Interviewer: The target is a reductase from Lacticaseibacillus.

Target sequence: MLVKYKRDYQKIAMGFLSFEPDLKVLSNLQSELKLFAEDAGHQLYLYKDADNDFSGVVGIEDGDGYVLVRHLQLAPALRNQETINTVLDELASIVGARRIMGSLETTPLIMRWEEHRREP

Starting minibinder sequence: SFEEMLIKRAEKLTKEETKDPKIFKEQLKYFKKAEKLLVKRGGDPEYHKAFINIVDKDVPREVRQAERRARQ

Predicted structure:
């Protein structure tokens, strides 16, 4: 279940974002968190798994008629296609009719999710 | 072609962001692969503007991040 970021979740969100190599540098991590938590046109969510534990983070950026997935990080035990599909299905419910698009880095994840949704 | 235009756009943006030839070469190789996938996924002309906006934002961001990693 995707839960909208709150300041109380700051350390948890930083932990998951720091799985990205560039965000292991604290100043980069702090800037990115501030952008996605506070800046207009950006949203940050935490993922709660089946055990009701926070186990991932999703960062999105608004576009004209689309939503760009900039960050999608999961706890190591949940880095599988079923969990990614669950997270993106929930994101699609949140963003409504807008198309979910990937950045240059996240596009492969979005493509695999879209292929799963198009099963015959 | 639209893919060729996006690659040329990424090359221009990369050249503006870095003078390091190693970073330039490595980042451009990455962008060529990533843009190919992006265009293949959403080759609908309706989304061409979205792809241009994504390239315009992502290329400078990724190049600056690559430079910061190289210095640290």
């Amino acid at each position: 279940m995707l839960v909208k970021y709150k300041r109380d979740y700051q350390k948890i969100a930083m932990g998951f974002l720091s799985f990205e190599p560039d965000l292991k540098v604290l100043s980069n991590l702090q800037s990115e968190l501030k952008l996605f938590a506070e800046d207009a046109g950006h949203q940050l969510y935490l993922y709660k798994d089946a055990d009701n534990d926070f186990s991932g983070v999703v960062g999105i950026e608004d576009g004209d008629g689309y939503v760009l997935v900039r960050h999608l990080q999961l706890a190591p035990a949940l880095r599988n296609q079923e969990t990614i599909n669950t997270v993106l299905d929930e994101l699609a419910s949140i963003v409504g009719a807008r198309r979910i698009m990937g950045s240059l880095e996240t596009t492969p994840l979005i493509m695999r999710w879209e292929e799963h949704r198009r099963e015959p | 072609s639209f893919e060729e235009m996006l690659i040329k756009r990424a090359e221009k943006l990369t050249k503006e962001e870095t003078k390091d030839p190693k970073i330039f070469k490595e980042q451009l190789k990455y962008f060529k692969k990533a843009e190919k996938l992006l265009v293949k996924r959403g080759g609908d002309p309706e989304y061409h503007k979205a792809f241009i906006n994504i390239v315009d934002k992502d290329v400078p961001r990724e190049v600056r991040q690559a430079e910061r990693r190289a210095r640290q």

Designer: All structures and outcomes here are computed predictions, untested by experiment.

Interviewer: What happens with F31→I in the binder's second helix, where the phenylalanine rests against target L104?

Designer: The variant ranks worse than the start. Its placement on the target is uncertain, so contacts cannot explain the result. F31 stays.

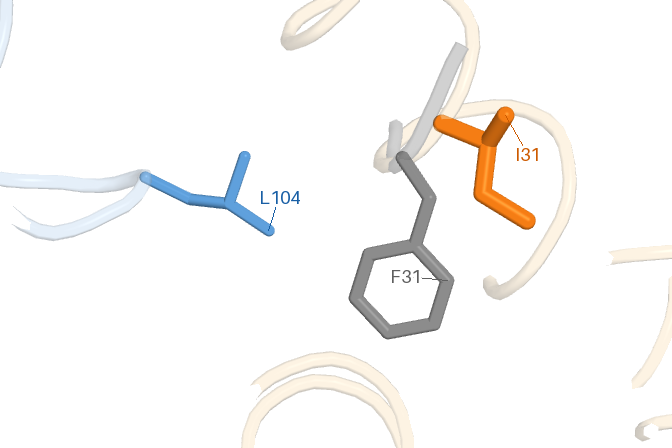
F31→I beside target L104, with the old side chain in gray, the new one in orange and the target in blue. In every panel, a dashed line is a polar contact in that particular model; only those that persist from model to model count as bonds in the text.

Interviewer: What about K49→N, in helix 3? That lysine has no lasting contact with the target.

Designer: Predicted binding is about the same, so K49 remains. Binder I54 picks up target M101, but the asparagine itself stays out of the interface, which probably explains the tolerance.

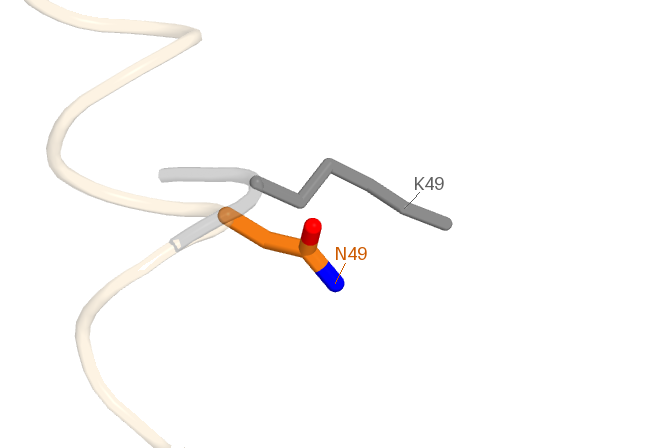
K49→N, with no target residue close enough to be drawn.

Interviewer: Also in helix 3, binder F51 lies against target M101. How does F51→V fare?

Designer: It ranks better and becomes the best design so far. Valine only grazes M101, while binder I54 gains contact with that methionine and binder R41 with target R99 and E114. Binder A50 loses M101, and binder Y30 loses its hydrogen bond to the target's L104 backbone. Removing the bulky ring may let the helices settle differently.

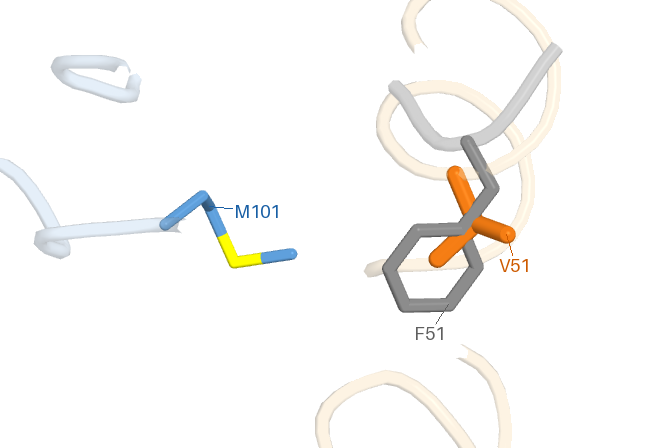
F51→V beside target M101.

Interviewer: Next come G42→F and E62→I together. The glycine, in helix 2, has no steady partner, and the glutamate, in helix 3, sits against target E105.

Designer: The pair is expected to enhance affinity, and both are carried forward. F42 meets target R99 and M101, I62 lies along target L104 and E105, and binder Y47 also reaches M101. Relieving repulsion between the glutamates and covering more nonpolar surface are both plausible reasons, but neither replacement can take the credit alone.

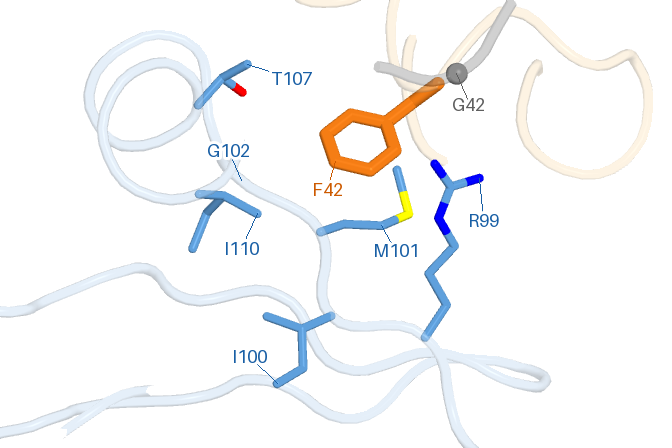
G42→F among target R99, I100, M101, G102, T107 and I110.

Interviewer: And E35→I with Q65→S? Binder E35, in helix 2, just brushes target L104, while Q65, in helix 3, leans on target P21 and D22.

Designer: Predicted binding is stronger, so both join the best design so far. I35 still only brushes L104, and S65 has lighter contact with P21 and D22 than the glutamine does. These contacts offer no clear reason for the gain.

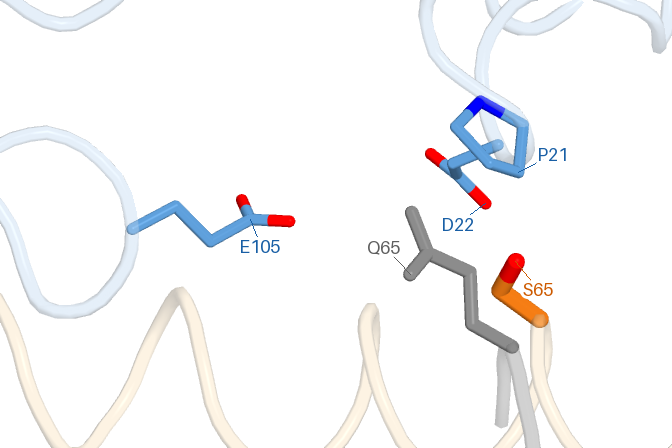
Q65→S near target P21, D22 and E105.

Interviewer: Binder L37, in helix 2, touches target M111, and binder D44, in a loop, skims target R99. What do L37→A and D44→R do?

Designer: Together they are predicted to impair binding, and neither is kept. Alanine hardly reaches target T107 and M111, and R44 puts a positive charge near R99. Lost nonpolar contact, repulsion or both could be responsible, even though binder K57 gains a salt bridge to target E61.

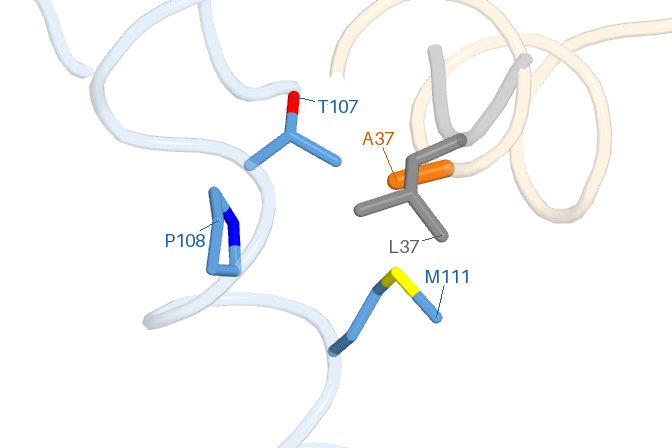
L37→A beside target T107, P108 and M111.

Interviewer: How about F42→T with Y47→M? Both rings contact target R99 and M101, and Y47, in helix 3, also meets target Y66.

Designer: The variant ranks about level with the best design so far, which keeps its rings. M47 holds the tyrosine's partners, while T42 retains M101. Binder D44 gains a salt bridge to R99, and binder R41 a hydrogen bond to the target's I100 backbone, possibly offsetting the smaller contact at position 42.

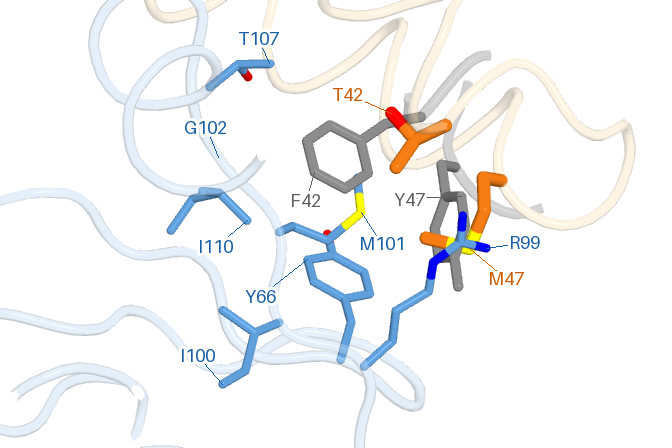
F42→T and Y47→M with nearby target residues, including Y66, R99 and M101.

Interviewer: Suppose F42→Y comes with R68→K. Binder F42 sits on target R99 and M101, while R68, in helix 3, forms a salt bridge with target D22 and touches target V25.

Designer: That combination is expected to reduce affinity and is dropped. Y42 keeps the ring's contacts and adds a hydrogen bond to the target's G102 backbone, but K68 leaves D22 and V25 and merely grazes target N28. The cost might come from those losses or from burying a polar hydroxyl, and this variant cannot separate them.

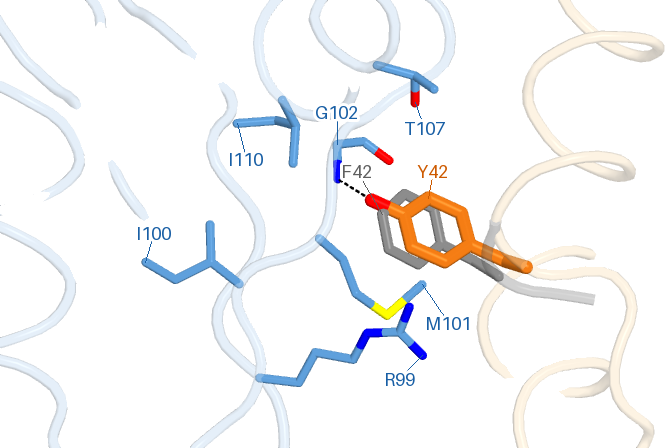
F42→Y among target R99, I100, M101, G102, T107 and I110.

Interviewer: What about R41→V in helix 2? The arginine touches target M111 and forms a salt bridge with target E114, close to target R99 and R118. Its backbone makes a hydrogen bond to R99.

Designer: This replacement is predicted to improve binding and is carried forward. Valine keeps the backbone bond and nestles against target T107 and M111. Binder L37 and F42 now reach T107 too, and L37 adds target P108. Removing a positive charge near the target's arginines, along with closer nonpolar packing, apparently outweighs the lost salt bridge.

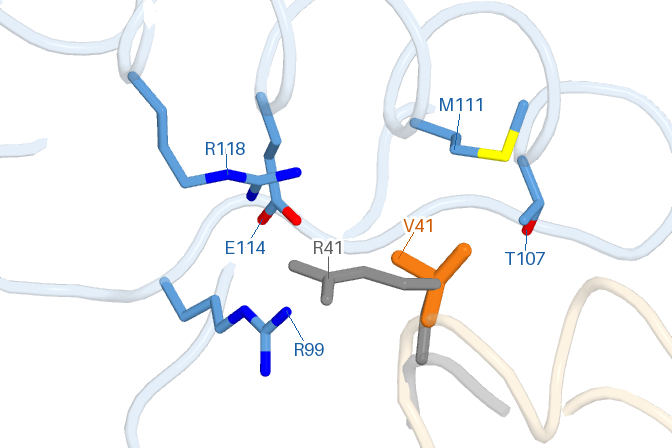
R41→V among target R99, T107, M111, E114 and R118.

Interviewer: Binder F42 now touches target R99, M101, G102, T107 and I110. What follows from F42→S?

Designer: The ranking is essentially unchanged, and F42 stays. Serine makes only glancing contact with R99 and M101, but binder D44 pairs with R99 and binder L38 reaches target L104. Those gains may compensate, and the ring seems dispensable despite all it touches.

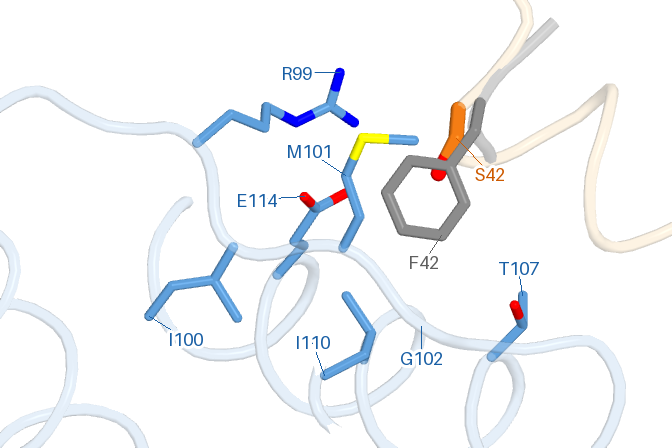
F42→S with surrounding target residues, including R99, M101, T107 and I110.

Interviewer: And K40→R, at a helix 2 lysine with no steady target partner?

Designer: Expected affinity is much the same, so K40 is retained. Arginine just reaches target M111 and E115, probably too lightly to matter.

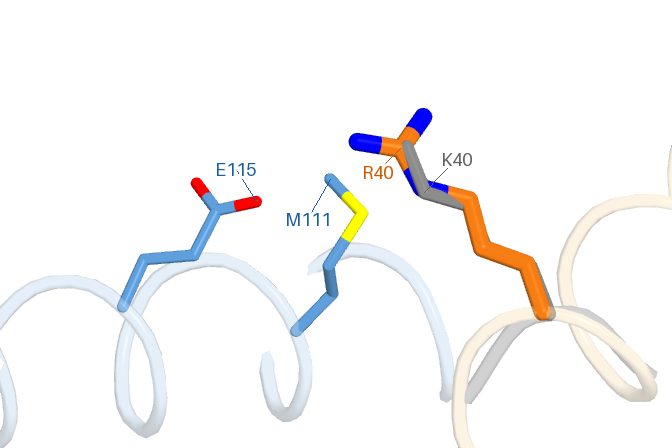
K40→R near target M111 and E115.

Interviewer: Binder A50, in helix 3, is tucked against target Y66 and M101. What does A50→V do?

Designer: It makes no clear difference to predicted binding, and alanine stays. Valine meets the same residues, suggesting room for a slightly larger nonpolar side chain but no reward for it.

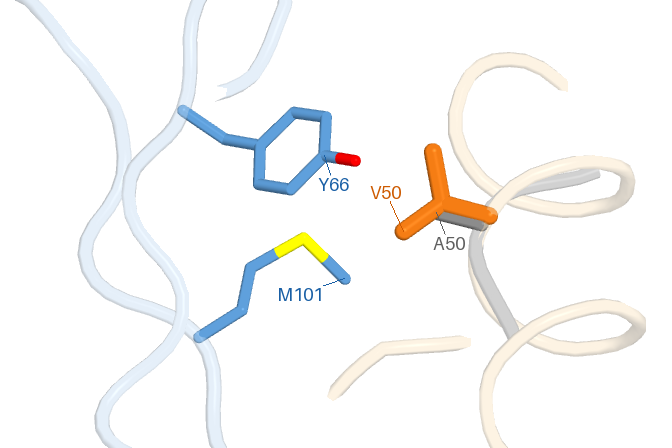
A50→V beside target Y66 and M101.

Interviewer: Back at binder F31, which rests on target L104, how does F31→L compare?

Designer: It ranks alongside the best design so far without displacing it. Leucine has only faint contact with L104, but binder L38 now meets that residue and may make up the difference. Leucine also suits a helix better than beta-branched isoleucine, which could explain why F31→I ranks worse, although the surrounding designs differ.

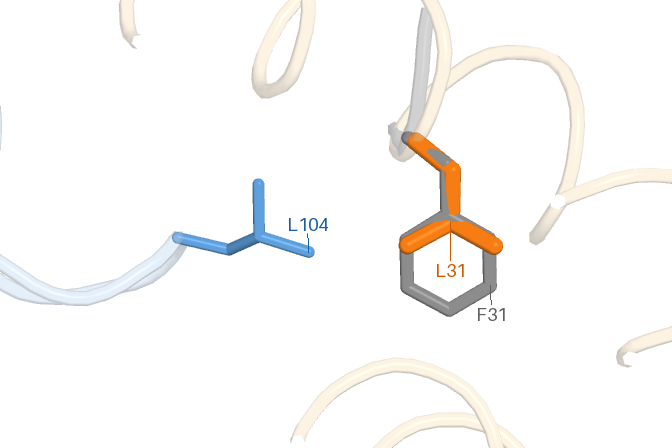
F31→L beside target L104.

Interviewer: Take A50→E with R68→G. The alanine contacts target Y66 and M101, and the arginine pairs with target D22.

Designer: Predicted binding is weaker, and both are set aside. E50 keeps Y66 but loses M101, G68 has no stable partner, and binder A34 loses target L104. A charge may be unwelcome on that nonpolar patch, while glycine removes the salt bridge and could loosen the helix. Either replacement might be the cause.

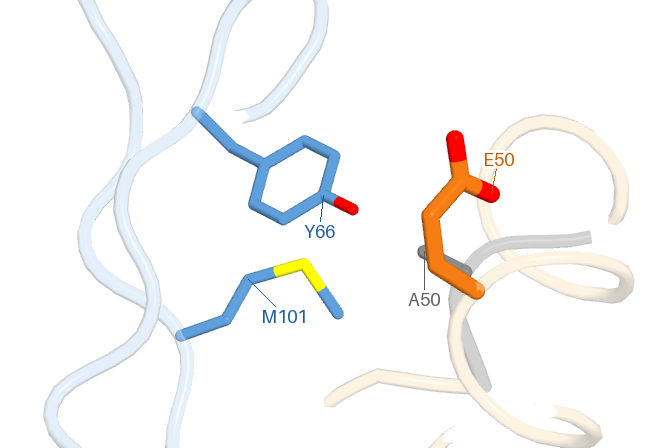
A50→E beside target Y66 and M101.

Interviewer: What about L37→A with V59→M? Binder L37 now lies across target T107, P108 and M111, and V59, in helix 3, skims target L104.

Designer: This variant ranks far worse, so neither is adopted. Alanine retains only a light touch on T107, and binder R68 loses its salt bridge to target D22. M59 does settle against L104, and binder L38 and K40 gain contacts. Both variants containing L37→A rank worse, which suggests the leucine matters, though neither isolates it.

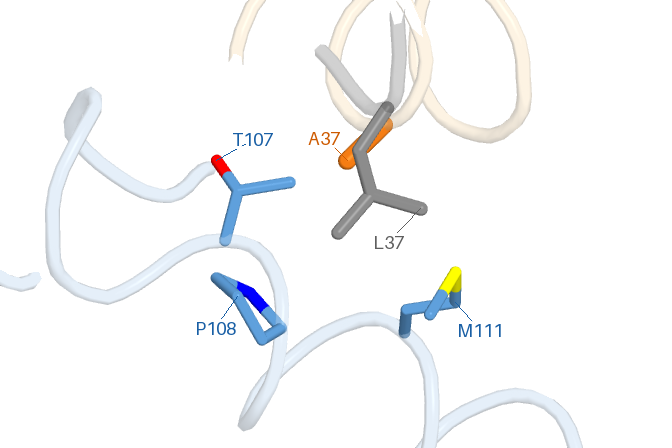
L37→A beside target T107, P108 and M111.

Interviewer: Binder H48, in helix 3, makes no consistent target contact. What happens with H48→Y?

Designer: Predicted affinity holds about steady, and H48 remains. Tyrosine does not engage the target either, which is the likely reason.

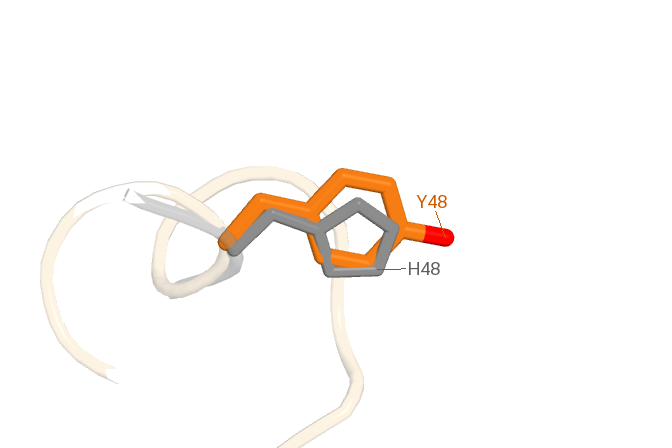
H48→Y, with no target residue close enough to be drawn.

Interviewer: And R68→K by itself, where the arginine forms a salt bridge with target D22?

Designer: It ranks about the same, so arginine stays. Lysine gives up the bridge and brushes target N28, suggesting the bridge is not essential. That casts suspicion on the tyrosine in the earlier pairing with F42→Y, although that variant still has R41.

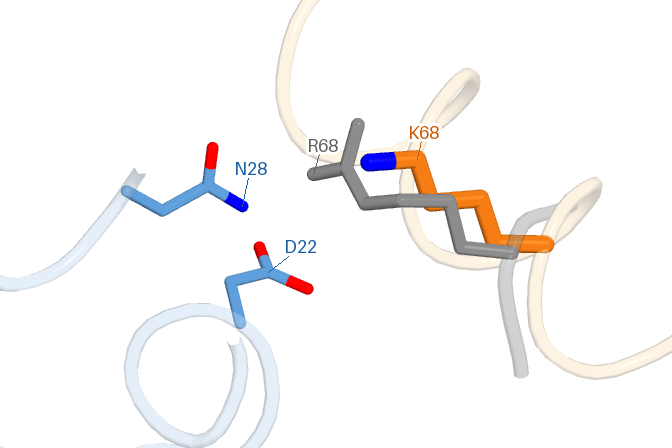
R68→K near target D22 and N28.

Interviewer: Which design is best overall?

Designer: The one carrying E35→I, R41→V, G42→F, F51→V, E62→I and Q65→S. It ranks far better than the start, and its interface is predicted with confidence.

Final sequence: SFEEMLIKRAEKLTKEETKDPKIFKEQLKYFKKAIKLLVKVFGDPEYHKAVINIVDKDVPRIVRSAERRARQ

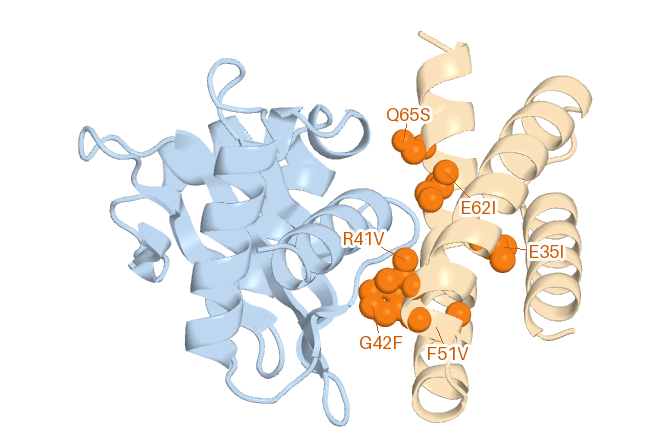
The whole final complex, with the target in pale blue, the binder in pale orange and side chains that differ from the start as orange spheres.

Interviewer: What does this target want from a binder?

Designer: The predictions favor a largely nonpolar face built from helices 2 and 3. Binder L37 and V41 cover the target helix around T107 and M111, where valine is preferred to arginine at 41 and leucine's reach appears useful at 37. Binder F31, A34 and I62 surround target L104, with leucine also tolerated at 31.

Along the target's strands, binder F42 and Y47 meet R99 and M101, binder A50 meets Y66 and M101, and binder I54 meets L68. Extra bulk is not consistently rewarded there: valine ranks above phenylalanine at binder position 51, position 50 accepts alanine or valine, and position 42 tolerates serine.

Polar contacts complete the modelled interface. Binder D58 pairs with target R70 and hydrogen-bonds to the L104 backbone, while binder K57, R61 and R68 pair with target E61, E105 and D22, respectively. Of these, only R68 is varied, so the others' importance is inferred from structure alone.

The predictions argue against isoleucine at binder position 31 and positive charge near target R99. Less firmly, because the replacements come in pairs, they disfavor alanine at 37, tyrosine at 42, glutamate at 50 or 62, and glycine at 68.